User: Which surface of Lsr2 from Pseudonocardia does this minibinder cover?

Target: MSDNSISVNDWSEPEQDLVPLTRGEAVELIAEQTGRSREVAESMVRDYLDDTSTRLGYSVHRWGLDSGDVAEIRRDYEWIDYEAGENPADARARAAVNAAGWATTAAAVDREHSPGYTARADLQAAMWAERAEDGWSA

Starting binder: MEEVRRLIRELAEAEPNPENREALLEIAENPELLEAAARVIMSGSERLWRFLIRMVRRELRAR

Folding the sequences together gives this model.
Amino acid sequence: MSDNSISVNDWSEPEQDLVPLTRGEAVELIAEQTGRSREVAESMVRDYLDDTSTRLGYSVHRWGLDSGDVAEIRRDYEWIDYEAGENPADARARAAVNAAGWATTAAAVDREHSPGYTARADLQAAMWAERAEDGWSA
Amino acid sequence: MEEVRRLIRELAEAEPNPENREALLEIAENPELLEAAARVIMSGSERLWRFLIRMVRRELRAR
């Protein structure tokens, strides 16, 4: 059991009641919740499905969605600058550069004399590092 | 791949929830899903594993 790196206990927890959604319903819900255009919401859903399909090695585009997928999409894709034409890979690369920059800043800051700025720099570095991750490694 | 199929069937035998058990058996029998499960197991991602099982359960409920 432990050899496969997946615990039966973690798997056996019952899923919450999640609302089934068509792709169109998921897009509408995301646009409504984020205040972004329908076109951007469609891009977020598409990119989530593309990234998930890549990770699985199996196309999930024709599978249904649910309200849990909407939460995942918002967490992992809402920060991406779709209006500027950014895709998830480029956004993650930008996040990695930003994380490195803030980490450098945090390392250079006089922590004794600038505790507020130090705390802000540390928080920024962590946020950008998390965004640079694909969101599924946790 | 037969090792992964056997592992998943063992997980299904131990699984108390009937919907989870049915999903695990579907994964074991569908070659494409079995390949996905193997990738997820090798990745160590609990989150992808939960997603895969959730997706299969949802598909089976729609039948």

Reply: It covers a mixed surface. The target offers hydrophobic side chains such as L56, Y58, V60 and W63, an acidic stretch with D66, D69, E72 and D76, and parts of its terminal regions, including W11 and W136. The binder meets these mainly with its fourth helix. All structures and effects here come from a prediction model, so real binding may differ.

User: What does R58S do to the starting binder?

Reply: Predicted affinity is lower. Binder R58, in the fourth helix, forms salt bridges with target D66 and D69, hydrogen bonds to the G64 backbone and rests against L65. With serine, the model cannot place the binder reliably, probably because a short, neutral side chain cannot reach and pair with those acids. The starting design remains the incumbent, the best so far.

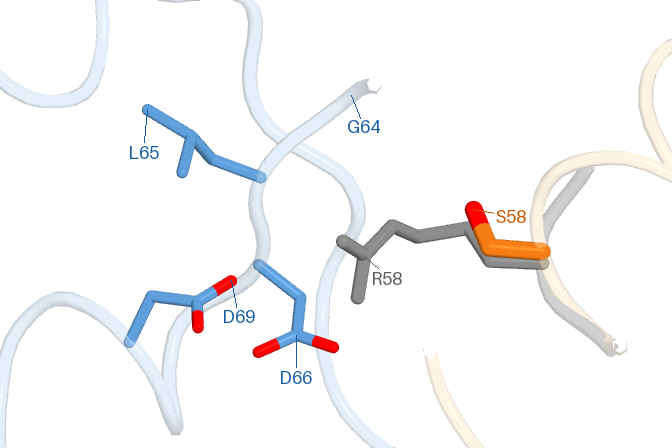
R58S overlaid on the earlier pose near target G64, L65, D66 and D69, with the old side chain gray, the new one orange and target residues blue. In every panel, a dashed line is a polar contact in that particular model; a bond that most other predictions lack is treated as absent in the text.

User: What about L48T, in the same helix?

Reply: The predicted effect is strongly positive, and this variant becomes the incumbent. Leucine lies against target R55 and W136, whereas threonine touches R55 and L56. The binder shifts: its E46 gains hydrogen bonds to target S12, while its S45 loses one to the W136 backbone and its R47 loses a salt bridge with E72. The smaller side chain may allow a better seating overall, so the benefit need not be local.

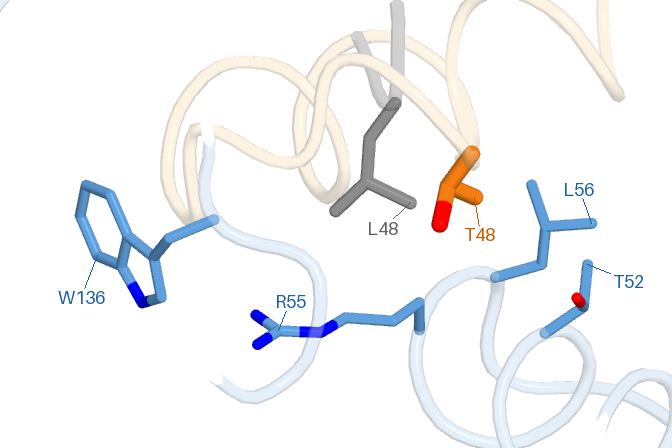
L48T with target T52, R55, L56 and W136.

User: And T48I+F51W?

Reply: Predicted affinity is much lower, so both are dropped. In the incumbent, binder T48 touches target R55 and L56, and F51 nestles among target Y48, T52, L56, V60, W63 and D69. The variant has no dependable pose. Both replacements add bulk, which may crowd this patch, but their shares of the loss cannot be separated.

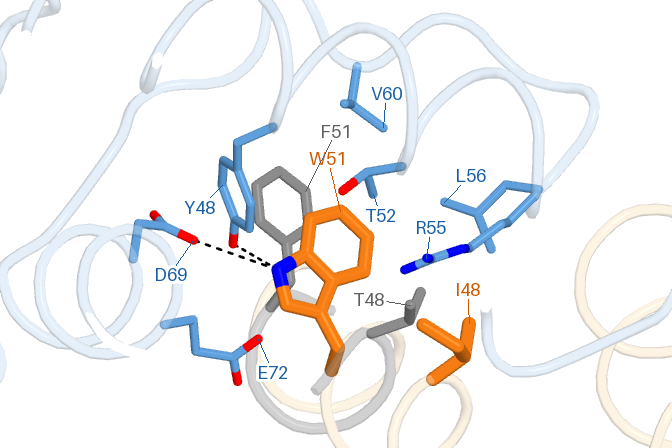
T48I+F51W with target Y48, T52, R55, L56, V60, D69 and E72.

User: How does E15D fare, in the loop after the binder's first helix?

Reply: It has a negative predicted effect and is not kept. Binder E15 sits near target E13, a pairing of like charges, while aspartate makes no consistent contact. Easing that repulsion might be expected to help, so the contacts do not explain the result.

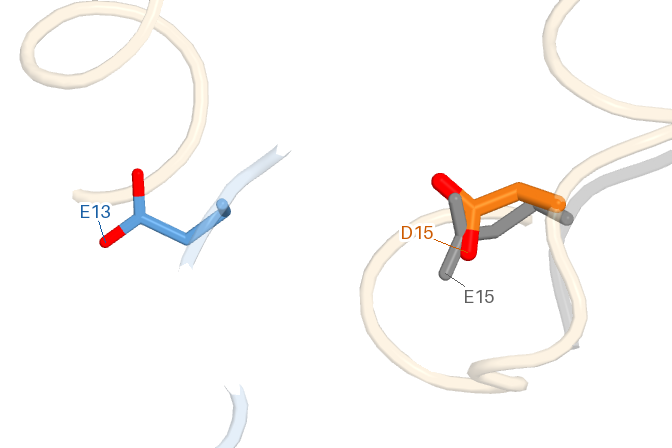
E15D with target E13.

User: What happens with F51L?

Reply: Predicted affinity is far lower, and phenylalanine stays. Leucine gives up the cluster around target Y48, T52 and W63 and touches W136 instead. The binder moves, and its E46 loses contact with target W11 and the S12 backbone. Being hydrophobic seems insufficient here: the pocket probably suits the size and flat shape of a phenyl ring.

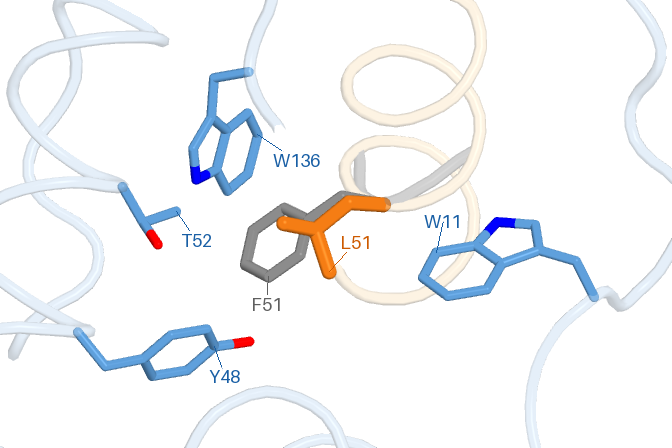
F51L with the old binder overlaid on the new pose, near target W11, Y48, T52 and W136.

User: And G44F, in the loop before the fourth helix?

Reply: The predicted effect is negative, leaving the incumbent in place. Binder G44 only grazes target W11, G135 and S137, whereas phenylalanine lies against M1. A contact at the very end of a chain may be worth little, and the loop may depend on glycine's backbone freedom.

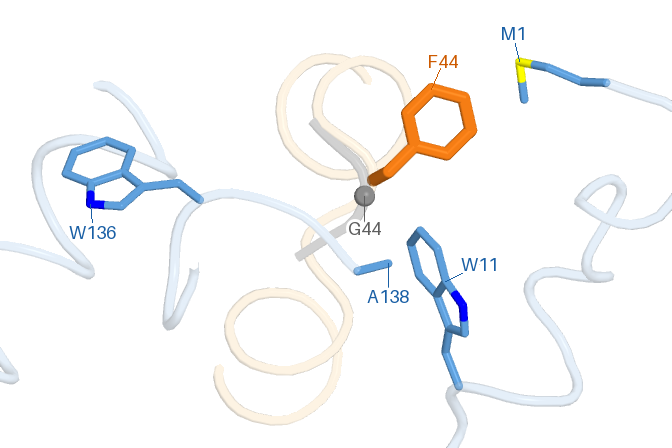
G44F with target M1, W11, W136 and A138.

User: What comes of E26Y+M55H?

Reply: Predicted affinity is higher, and both replacements enter the incumbent. Binder position 26, in the second helix, has no lasting target contact before or after. Position 55, in the fourth, touches target W63 as either methionine or histidine, and binder F51 gains contact with target L49. A histidine ring may sit well against tryptophan, but neither replacement can be credited alone.

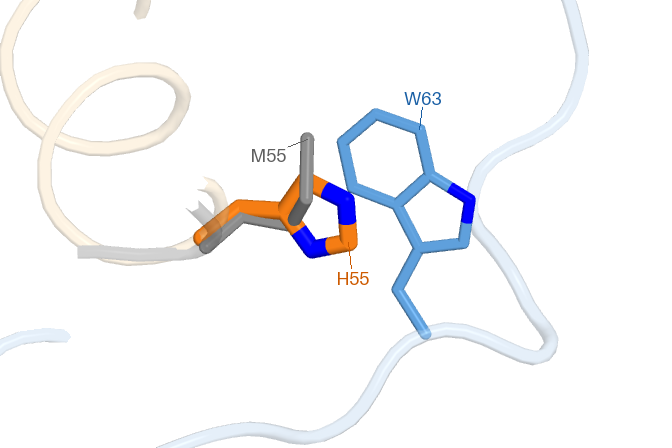
M55H with target W63.

User: What about I53V+R54F, both in the fourth helix?

Reply: The pair has a strongly negative predicted effect and is discarded. Binder I53 rests on target P14. Binder R54 forms salt bridges with target D66, D69 and E72 and hydrogen bonds to Y48. The variant yields no trustworthy pose. Putting an uncharged ring among those acids is a plausible cause, though the shorter valine may contribute.

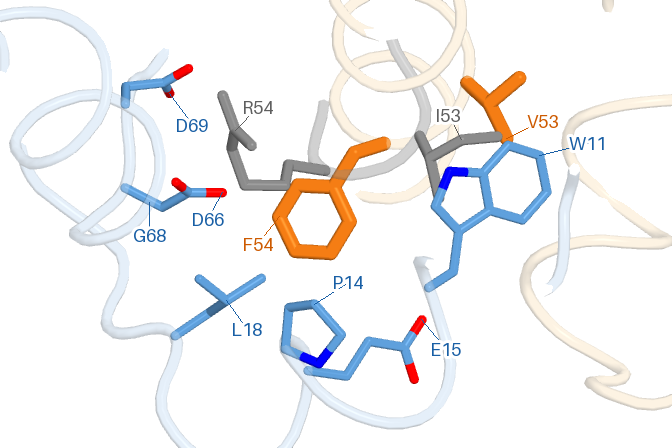
I53V+R54F with target W11, P14, E15, L18, D66, G68 and D69.

User: What does E15D do on the present incumbent?

Reply: This time predicted affinity is higher, and the replacement is carried forward. Instead of a glutamate near target E13, the binder has an aspartate hydrogen bonding to S12. Binder N20 also bonds to S12, and binder L7 and L11 pick up target I6 and W11. The same replacement had a negative predicted effect before E26Y+M55H, so its value seems to depend on the surrounding design, though the contacts do not reveal why.

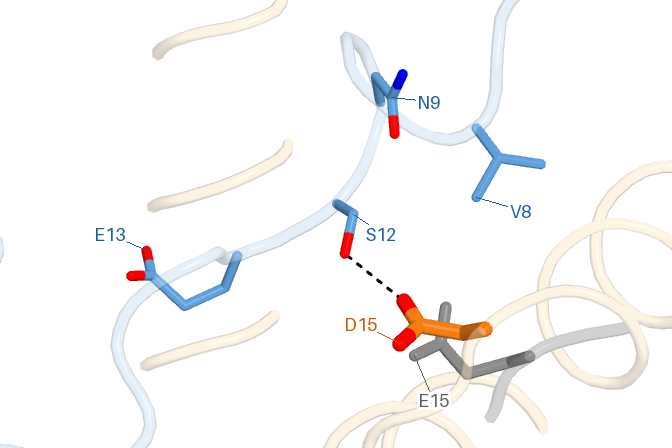
E15D with target V8, N9, S12 and E13.

User: How about R39H+R47A?

Reply: Predicted affinity is much lower, and neither is retained. Binder R39, in the third helix, hydrogen bonds to the target L56 backbone. Binder R47, in the fourth, forms a salt bridge with D76 and a hydrogen bond with Y77. Histidine and alanine merely brush the target, and binder L7 and L11 lose their contacts with I6 and W11. Either arginine, or both, could account for the loss.

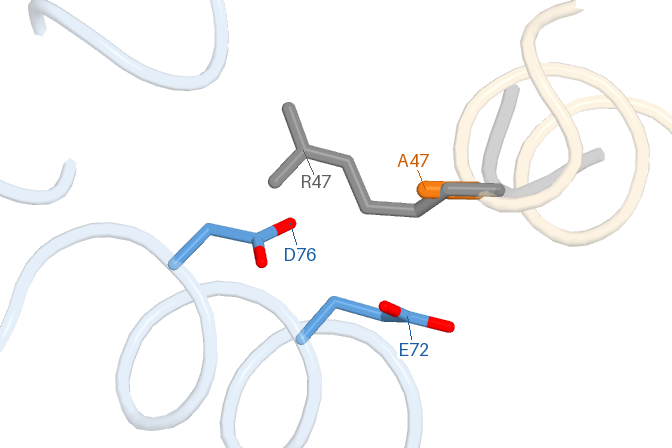
R47A with the old binder overlaid on the new pose, near target E72 and D76.

User: And S45R?

Reply: The predicted effect is negative by a wide margin, so serine stays. In the loop before the fourth helix, binder S45 lies against target R55. Arginine keeps that contact and bonds to the D134 backbone, but brings a positive charge next to R55, while binder L11 loses target W11. Repulsion and added bulk probably outweigh the new bond.

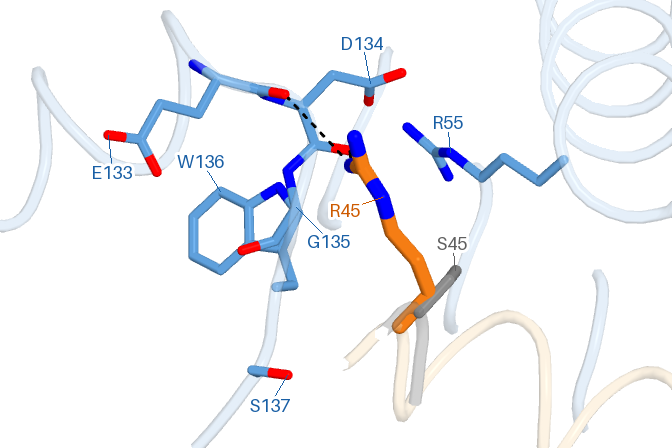
S45R with target R55, E133, D134, G135, W136 and S137.

User: What is the result of F51D?

Reply: Predicted affinity is far lower, and the incumbent stands. Binder F51 is surrounded by target Y48, L49, T52, L56, V60, W63 and D69, while the aspartate variant has no reliable placement. It would likely leave the pocket underfilled and bury a negative charge near D69. Together with F51L, this suggests that the ring itself matters.

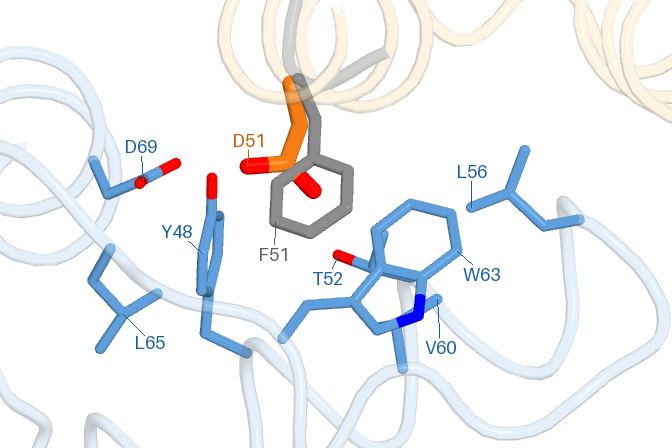
F51D overlaid on the earlier pose near target Y48, T52, L56, V60, W63, L65 and D69.

User: What about H55Q?

Reply: It has a large negative predicted effect, so histidine is kept. Glutamine still touches target W63 and even adds a hydrogen bond to the G64 backbone, but binder F51 loses target L49 and binder L11 loses W11. Histidine may seat the helix better against W63. This does not show that a ring is essential, since earlier incumbents have methionine here.

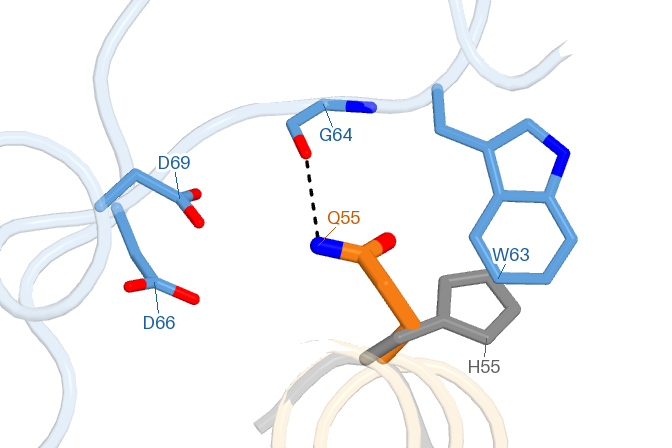
H55Q with target W63, G64, D66 and D69.

User: And R39E+L52F?

Reply: Predicted affinity is sharply lower, and both are set aside. Binder R39 bonds to the target L56 backbone, and L52, in the fourth helix, only skims W63. The model finds no convincing pose for the variant. Glutamate cannot donate arginine's hydrogen bond, and phenylalanine might disturb the binder's own packing, so the cause remains open.

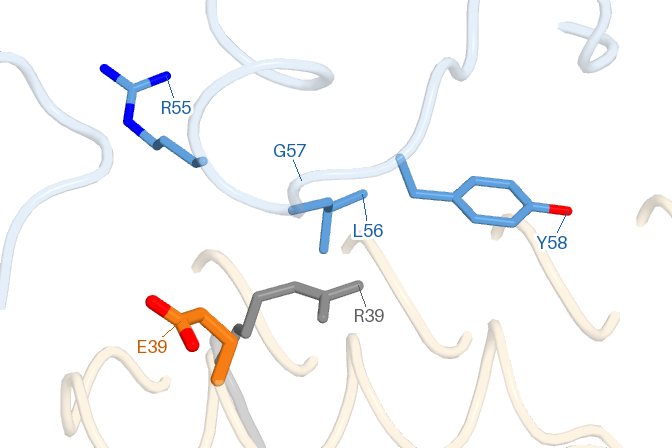
R39E with target R55, L56, G57 and Y58.

User: How does R50E turn out?

Reply: The predicted effect is heavily negative, and arginine remains. Binder R50, in the fourth helix, lies against target S12 and E13 and forms a salt bridge with E72, despite the nearby R75. With glutamate, no pose is well defined. Although it could pair with R75, it would face E13 and E72, and their repulsion probably dominates.

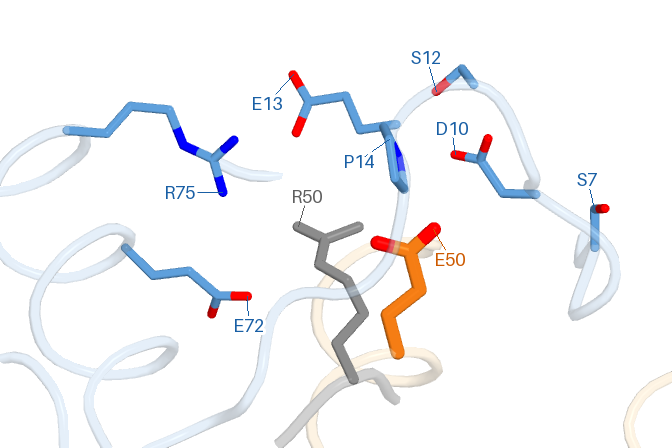
R50E with target S7, D10, S12, E13, P14, E72 and R75.

User: What does R57Y do?

Reply: Predicted affinity is much lower, so the incumbent is unchanged. Binder R57, late in the fourth helix, hydrogen bonds to the backbone of target E15 and Q16, while tyrosine makes no stable contact. Binder L7, L11 and N20 also lose contacts with the target's N-terminal region. The long, flexible arginine may help hold that region against the binder.

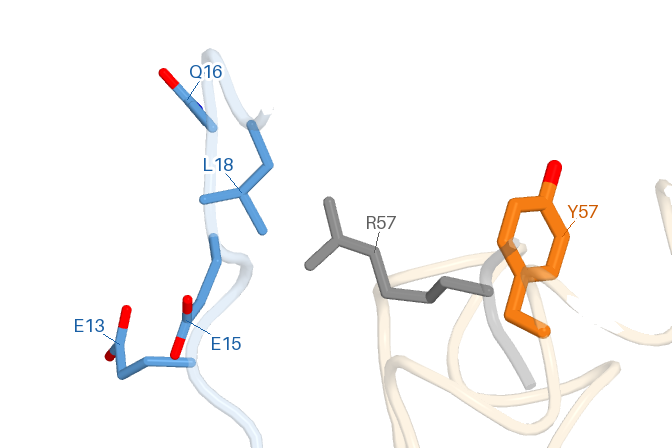
R57Y with target E13, E15, Q16 and L18.

User: Which design is best overall?

Reply: It is the one carrying E15D+E26Y+L48T+M55H. Its predicted affinity is much higher than that of the start, and its interface is modelled with confidence.

Final binder: MEEVRRLIRELAEADPNPENREALLYIAENPELLEAAARVIMSGSERTWRFLIRHVRRELRAR

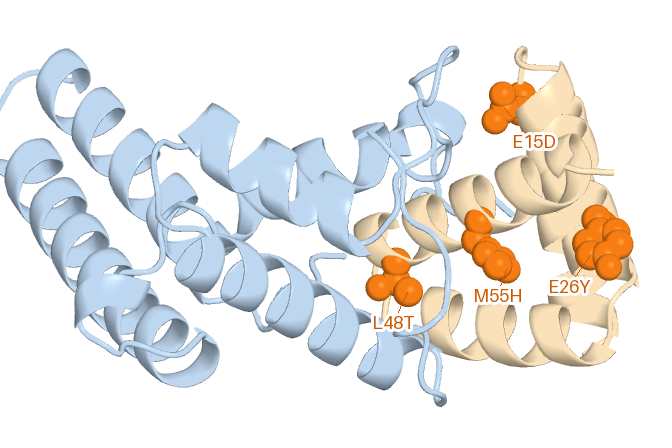
The whole final complex, with the target pale blue, the binder pale orange and side chains that differ from the start as orange spheres.

User: So what does this target want from a binder?

Reply: The predictions favor a fourth helix with a hydrophobic anchor surrounded by arginines. Binder F51 fills the pocket around target Y48, T52, L56, V60 and W63, with the small T48 beside L56 and H55 against W63. Binder R50 pairs with target E72, R58 pairs with D66 and D69, and R57 bonds to the backbone of E15 and Q16. Binder R39, R47 and R54 also look worth keeping, though they are only replaced in paired changes. Binder D15 helps by the model's account, bonding to target S12, but only in the later background.

The predictions disfavor leucine or aspartate at binder position 51, glutamine at 55, an acid at 50, and the loss of arginine's reach and hydrogen bonding at 57 or 58. They also favor keeping binder G44 and S45 small, and especially avoiding a positive charge at 45, next to target R55.